The target is ketohydroxyglutarate aldolase from Saccharopolyspora rectivirgula.

Target sequence: MSDRVTVVVDDAQLDRIDELADRLRDAGMQVEQVLGGIGVITGVLPRERRAEVSAVVGVAGVEEERSLSLPPPDADVQ

Starting nanobody, numbered sequentially along the chain: QVQLVESGGGLVQAGGSLRLSCAASGYTSSIVRMGWYRQAPGKERELVAGIVLLLNITYYADSVKGRFTISRDNAKNTVYLQMNSLKPEDTAVYYCAARGLGGGTPAYWGQGTQVTVSS

Predicted structure:
């Protein structure tokens, strides 16, 4: 079973986020978005690969579900 | 320039709770991530909890998952750390940190607030 996840990128790896995205793909994540400005990578991840992805250098956290599906609020974006 | 001011630290008995606050002022529209770090004497500063502000995504160190909750008040550019079920090993200076876009942007740090958990 696969879950939608958001990977939070460690501050030290923000400059190399595309390299981290490649490592996440190698670990089995289907990467959908690389949001370098805010330091997150989104995609789909088989549940059995969760531990491997969490151990990738540059991963500060892996959060599951819903936050990727919410439309961003427009109120303070400029 | 961004200024961060922490509050809410103190002395608490094991098993107790504290709520830390971090108020951001200055050019706060540039901030995209905020978080809490802690440093015990003789140890490295470590991540406790963080939040990606635009997406409202939270993340936690394993040692605090289930006990601590980071949250925010959009109207006041303030983040909170609710610390429950405190243990003596949570004793540390807790620092608020904030970061702008991209990896090249320096992090801003508060001066820290002491949390002491007695057994």
């Amino acid at each position: 079973m696969s879950d939608r996840v958001t990977v939070v990128v460690d501050d030290a790896q923000l400059d190399r986020i595309d390299e981290l995205a490649d490592r996440l793909r190698d670990a089995g994540m289907q990467v959908e978005q690389v949001l370098g400005g805010i330091g997150v990578i989104t995609g789909v991840l088989p549940r059995e690969r969760r531990a491997e992805v969490s151990a990738v250098v540059g991963v500060a956290g892996v959060e599951e579900e819903r936050s990727l599906s919410l439309p961003p609020p427009d109120a303070d974006v400029q | 320039q961004v200024q961060l001011v922490e509050s809410g630290g103190g002395l608490v008995q094991a098993g107790g709770s504290l709520r830390l606050s971090c108020a951001a002022s200055g050019y706060t529209s540039s901030i995209v991530r905020m978080g809490w770090y802690r440093q015990a004497p003789g140890k490295e500063r470590e991540l406790v909890a963080g939040i990606v502000l635009l997406l409202n995504i939270t993340y936690y160190a394993d040692s605090v998952k289930g006990r601590f909750t980071i949250s925010r008040d959009n109207a006041k550019n303030t983040v909170y750390l609710q610390m429950n079920s405190l243990k003596p090993e949570d004793t540390a200076v807790y620092y608020c940190a904030a970061r702008g876009l991209g990896g090249g942007t320096p992090a801003y740090w508060g001066q820290g607030t002491q949390v002491t958990v007695s057994s």

All structures and binding effects here are computed, not measured, and may be mistaken.

Round 1. What happens with Ile57→Leu and Tyr59→Lys in the binder's CDR2, plus Gly103→Ser in CDR3? Ile57 rests against target Thr6 and Glu63, Tyr59 covers target Val8 and Ala60, and the Gly103 backbone hydrogen-bonds to target Asp15.

Prediction: The modelled interaction gets weaker, and the starting sequence remains the working design. The variant cannot be placed reliably. Lysine may be a poor replacement for a ring lying on nonpolar residues, though any of the substitutions could be responsible.

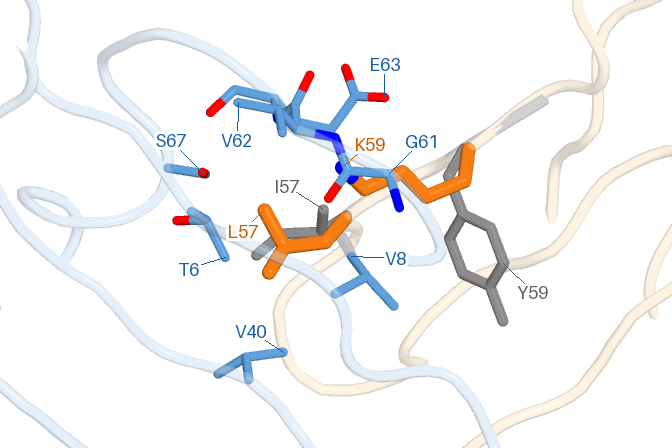
Ile57→Leu and Tyr59→Lys near target Thr6, Val8 and Glu63, with old side chains in gray, new ones in orange and target residues in blue. In every panel, a dashed line is a polar contact in that particular model; the text goes by what most predictions agree on, which may be fewer bonds.

Round 2. How does CDR3 respond to Leu101→Tyr, Gly104→Ile and Pro106→Lys? Leu101 lies against target Gly37, the Gly104 backbone hydrogen-bonds to target Asp15, and Pro106 has no steady contact.

Prediction: The modelled interface improves, and this becomes the working design. The binder shifts, bringing Ile104 onto target Leu14 and Ile38, and Thr105 onto target Leu14 and Asp15. Tyr101 only grazes target Gly37 and Ile38, Lys106 stays clear, and binder Gly102 loses its backbone hydrogen bond to Gly37. The added hydrophobic packing plausibly outweighs the lost hydrogen bonding, but no substitution is tested alone.

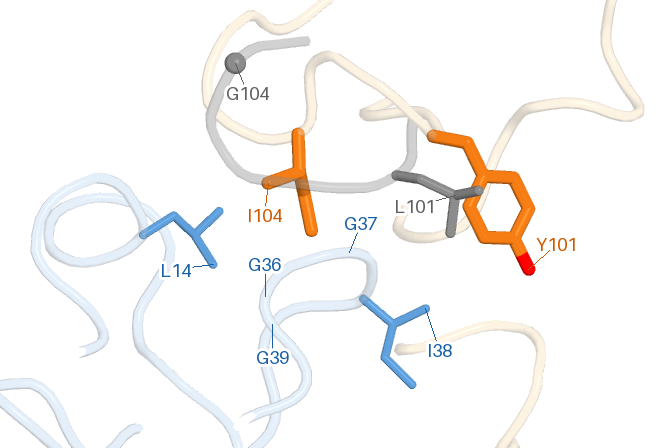
Gly104→Ile and Leu101→Tyr beside target Leu14, Gly37 and Ile38.

Round 3. What follows from Leu55→Ile and Tyr59→Ser in CDR2, with Tyr101→His in CDR3? Leu55 sits on target Ile38 and Val40. Tyr59 covers target Val8 and Ala60 and now hydrogen-bonds to target Asp11, while Tyr101 brushes target Gly37 and Ile38.

Prediction: The modelled interface deteriorates sharply, so the working design stands. No dependable binding position emerges. Serine is probably too short to do tyrosine's work, and isoleucine's earlier branch may fit differently from leucine's.

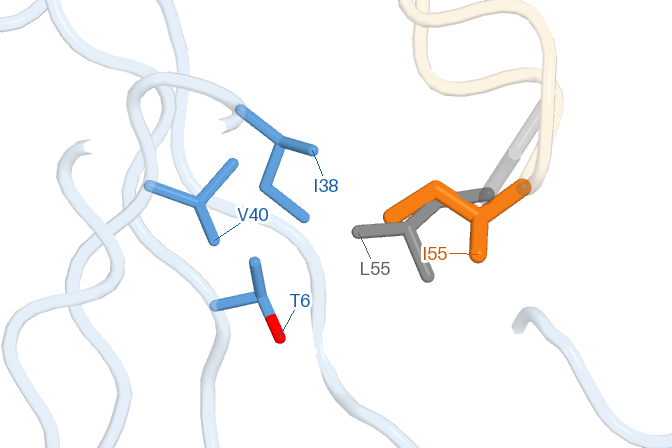
Leu55→Ile near target Thr6, Ile38 and Val40.

Round 4. What do Val52→Asp in CDR2 and Arg99→His and Tyr101→Phe in CDR3 do? Val52 contacts target Val8 and Val40. Arg99 lies against target Asp11 and Leu14, forming a salt bridge with Asp11, and Tyr101 skims target Gly37 and Ile38.

Prediction: The substitutions are dropped, as the modelled interaction gets much weaker. The binder's placement is uncertain. Aspartate would put a charge among hydrophobic residues, and the shorter, mostly neutral histidine is unlikely to keep the salt bridge.

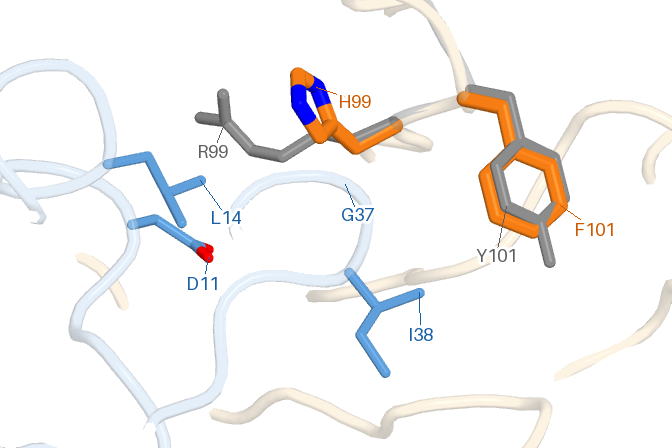
Arg99→His and Tyr101→Phe with target Asp11, Leu14, Gly37 and Ile38.

Round 5. What is the effect of Val32→Ala alone? This CDR1 valine presses against target Ile38.

Prediction: The modelled interaction gets much stronger, and Ala32 enters the working design. Alanine still touches target Ile38, and binder Tyr101 now settles against that residue too. The smaller side chain probably leaves room for the binder to close around it.

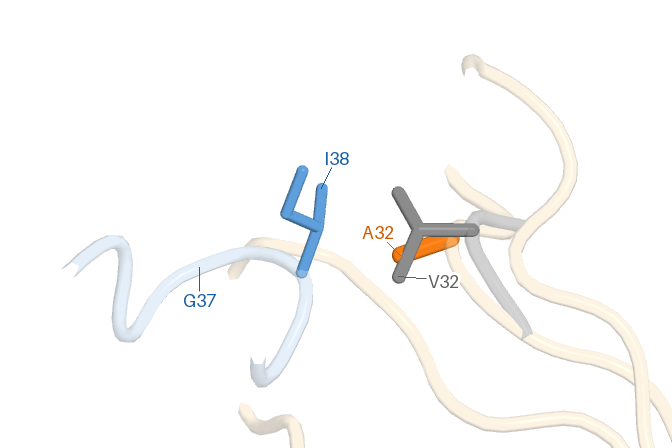
Val32→Ala next to target Gly37 and Ile38.

Round 6. How does the binder fare with Val52→Leu, Arg99→Glu and Tyr101→Arg? Val52 now meets target Ile38 and Val40, Arg99 pairs with target Asp11 and touches Leu14, and Tyr101 leans on target Ile38.

Prediction: A large deterioration of the modelled interface leaves the working design unchanged. The complex has no trustworthy arrangement. Glutamate would face a like charge at target Asp11, while leucine may crowd its site and arginine may suit Ile38 poorly.

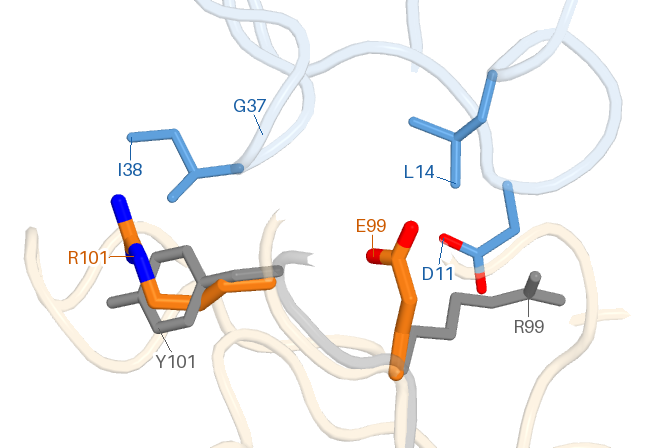
Arg99→Glu and Tyr101→Arg near target Asp11, Leu14, Gly37 and Ile38.

Round 7. Does Ala107→Pro matter? This CDR3 alanine makes no lasting contact with the target.

Prediction: The modelled interaction gets far weaker, and the variant is set aside. Pro107 also stays off the target, but the binder moves. Gly102 regains its backbone hydrogen bond to target Gly37, while framework Tyr37 loses its packing against target Asp11, Tyr59 loses its hydrogen bond to Asp11, and Ile104 leaves target Leu14. Proline restricts the backbone and may reshape the loop.

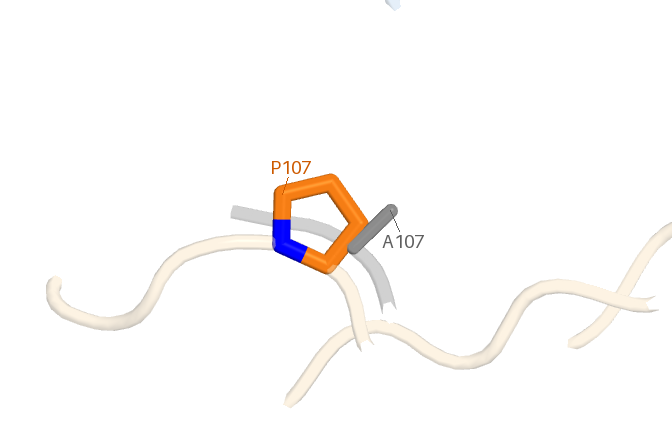
Ala107→Pro, with no target residue near enough to draw.

Round 8. What if Ala107→Pro comes with Gly103→Asn in CDR3 and Ser29→Phe in CDR1? None of these positions steadily touches the target in the working design.

Prediction: The modelled interface improves, and all three substitutions are carried forward. The new residues make no steady target contact either, so contacts do not explain the gain. Since Pro107 alone was harmful, its effect appears to depend on the accompanying sequence.

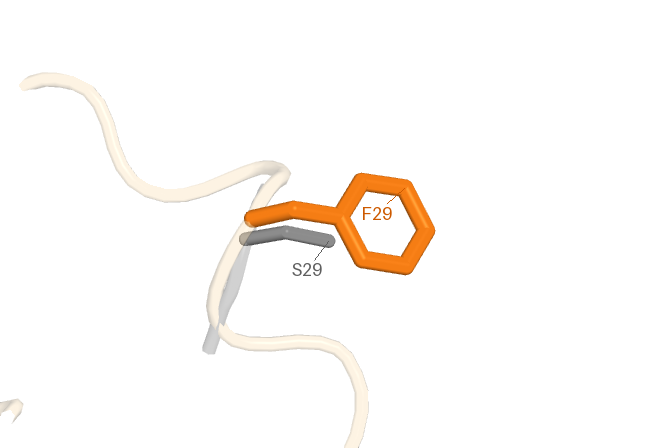
Ser29→Phe, with no target residue close enough to show.

Round 9. What does Tyr101→His do by itself? The CDR3 tyrosine rests on target Ile38.

Prediction: The modelled interaction is essentially unchanged, and the working design keeps tyrosine. His101 only grazes target Gly37, so the tyrosine's contact with Ile38 seems dispensable here. This suggests that the CDR2 substitutions caused the loss in round 3, although the surrounding sequence differed then.

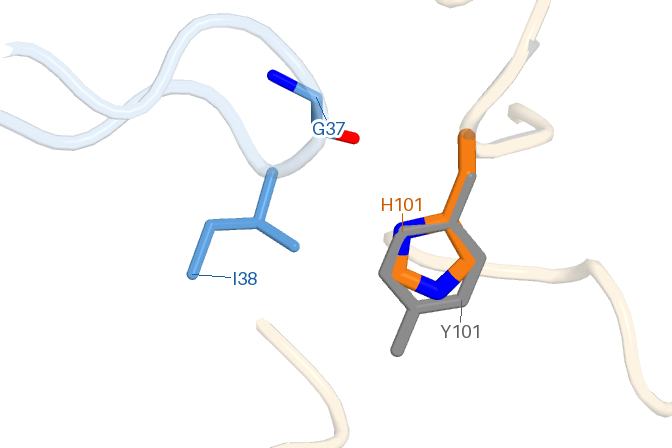
Tyr101→His beside target Gly37 and Ile38.

Round 10. What comes of Ala32→Arg, Arg99→Trp and Thr105→Asn? Ala32 touches target Ile38, Arg99 contacts target Leu14 and forms the salt bridge to Asp11, and Thr105 lies against target Leu14 and Asp15.

Prediction: The modelled interface deteriorates greatly, and nothing is kept. The binder finds no convincing position. Arginine is probably too bulky where alanine outperformed valine, and tryptophan cannot supply the charge for a salt bridge.

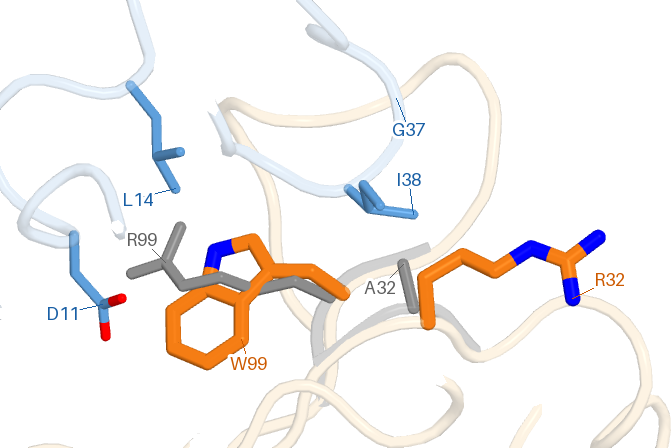
Arg99→Trp and Ala32→Arg near target Asp11, Leu14 and Ile38.

Round 11. How do Val52→Glu, Leu55→Tyr and Tyr101→Ser affect the complex? Val52 and Leu55 both cover target Ile38 and Val40, and Tyr101 also meets Ile38.

Prediction: The working design stays, because the modelled interaction gets much weaker. The variant's contacts cannot be assigned with confidence. A charge at 52 and a large ring at 55 could each disturb the close hydrophobic fit.

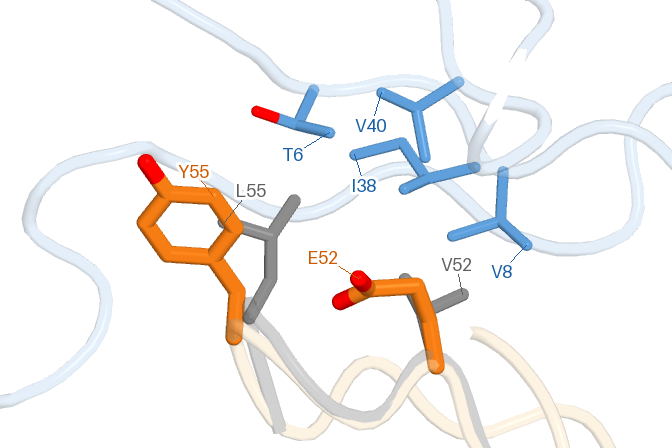
Val52→Glu and Leu55→Tyr by target Val8, Ile38 and Val40.

Round 12. What changes with Arg33→Asn alone? This CDR1 arginine hydrogen-bonds to the target backbone at Val9, Ile38 and Gly39, forms a salt bridge with target Asp11 and lies against Leu14.

Prediction: The modelled interface deteriorates severely, and Arg33 is retained. This single substitution is enough to leave the binder without a reliable placement. Asparagine can donate hydrogen bonds, but it probably lacks the reach and charge to link these target residues.

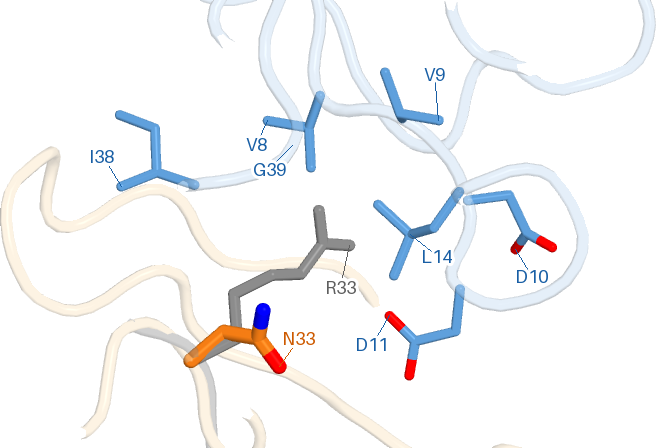
Arg33→Asn with target Val9, Asp11, Leu14, Ile38 and Gly39.

Round 13. Where do Phe29→Ser, Gly100→Glu and Ile104→Ala lead? Phe29 has no steady target contact, Gly100 in CDR3 brushes target Gly37, and Ile104 sits on target Leu14 and Ile38.

Prediction: The modelled interaction gets far weaker, so none is adopted. Ser29 stays off the target and Glu100 still only brushes Gly37. Ala104 makes no steady contact, and binder Tyr59 stops packing against target Asp11. Losing the isoleucine's hydrophobic bulk is a likely cause, though the other substitutions may contribute.

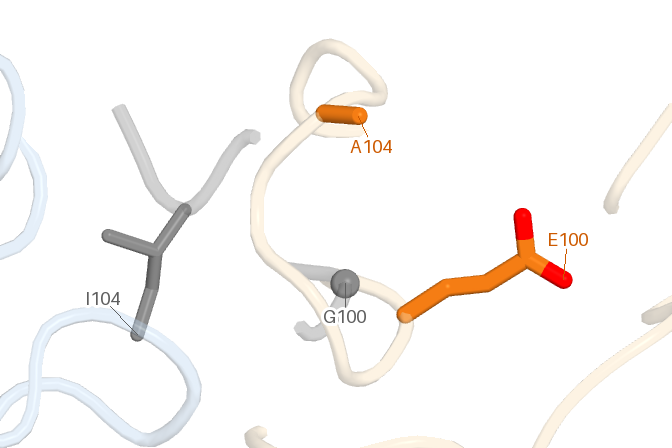
Ile104→Ala and Gly100→Glu, with no target residue near enough to appear.

Round 14. What results from Arg33→Tyr in CDR1 with Leu54→Phe and Ile57→Asn in CDR2? Arg33 holds target Asp11, Leu14 and the nearby backbone, Leu54 has no steady contact, and Ile57 lies across target Thr6, Val8 and Glu63.

Prediction: The modelled interface deteriorates markedly, and the working design is unaltered. How the variant would sit is unclear. As in round 12, losing arginine's charge and hydrogen bonds may be enough, and Asn57 also offers less nonpolar surface.

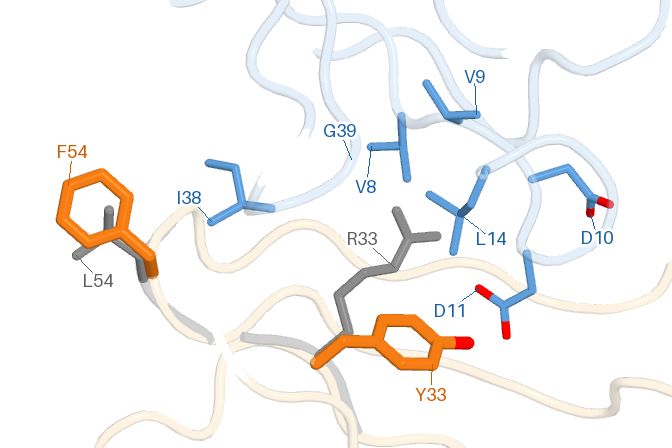
Arg33→Tyr and Leu54→Phe near target Val9, Asp11, Ile38 and Gly39.

Round 15. What about Leu55→Phe, Ile104→Arg and Thr105→Val? Leu55 contacts target Ile38 and Val40, Ile104 contacts target Leu14 and Ile38, and Thr105 contacts target Leu14 and Asp15.

Prediction: With a much weaker modelled interaction, this variant is discarded. Its binding position is unresolved. Arg104 would bring charge to a hydrophobic patch, Phe55 may be too large, and Val105 removes a hydroxyl near target Asp15, but their effects cannot be separated.

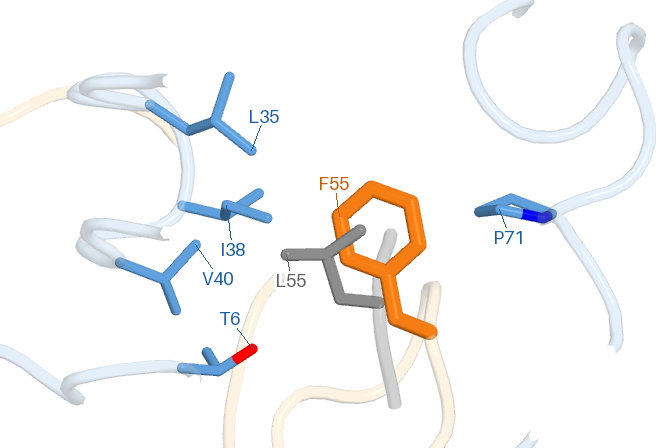
Leu55→Phe among target Thr6, Leu35, Ile38 and Val40.

Round 16. How does Ile57→Tyr perform on its own? The CDR2 isoleucine rests on target Thr6, Val8 and Glu63.

Prediction: The modelled interface deteriorates substantially, and Ile57 stays. Tyr57 touches target Val8, Gly61 and Glu63, but binder Val52 loses target Ile38 and Val40, and Leu55 loses Ile38. The larger ring seems to make its own contacts at the cost of lifting its neighbours away.

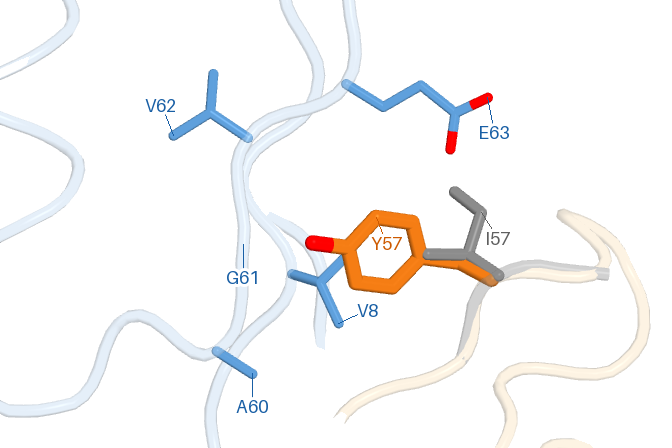
Ile57→Tyr beside target Val8, Gly61 and Glu63.

Round 17. What is the outcome of Leu55→Asp, Ile57→Leu and Tyr101→Trp? Leu55 covers target Ile38 and Val40, Ile57 meets target Thr6, Val8 and Glu63, and Tyr101 touches target Ile38.

Prediction: The modelled interaction gets much weaker, and the working design holds. No credible placement is found. Aspartate against a hydrophobic patch is a likely problem, though the altered shapes at 57 and 101 may also count.

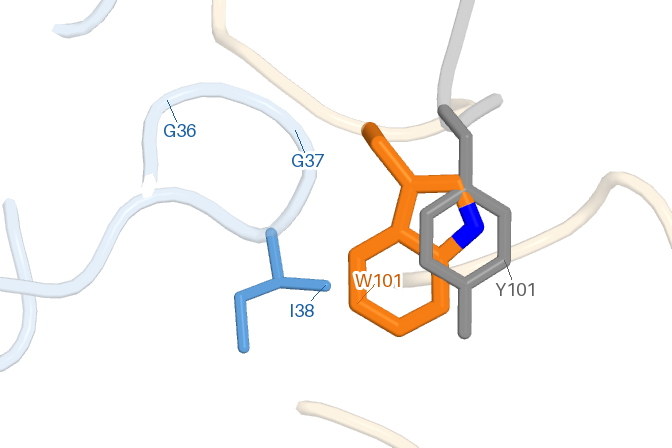
Tyr101→Trp near target Gly36, Gly37 and Ile38.

The best design overall is the one from round 8, with a confidently modelled interface and a predicted interaction far stronger than at the start. It carries Ser29→Phe, Val32→Ala, Leu101→Tyr, Gly103→Asn, Gly104→Ile, Pro106→Lys and Ala107→Pro.

Final sequence: QVQLVESGGGLVQAGGSLRLSCAASGYTFSIARMGWYRQAPGKERELVAGIVLLLNITYYADSVKGRFTISRDNAKNTVYLQMNSLKPEDTAVYYCAARGYGNITKPYWGQGTQVTVSS

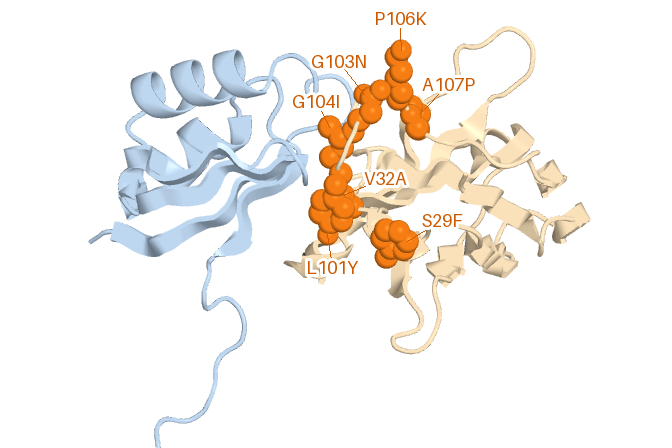
The whole final complex, with the target in pale blue, the binder in pale orange and side chains that differ from the start as orange spheres.

For this target, the predictions favor positive and polar groups around its Asp11. Binder Arg33 has the clearest support, pairing with that aspartate while hydrogen-bonding to the target backbone. Arg99 also forms a salt bridge there, and Tyr37 and Tyr59 add hydrogen bonds. Arg99 and Tyr59 look worth keeping, although they were replaced only alongside other substitutions.

On the target's hydrophobic surface of Val8, Leu14, Ile38 and Val40, the predictions favor closely fitting aliphatic side chains: a small Ala32, then Val52, Leu55, Ile57 and Ile104, with Thr105 alongside at target Leu14 and Asp15. Binder position 101 accepts either tyrosine or histidine.

The predictions argue against removing the arginines, adding bulk at 32 or 57 and, less directly, placing charge at 52, 55 or 104. Loop residues away from the target also need care, since proline at 107 is unfavorable alone yet belongs to the best modelled design.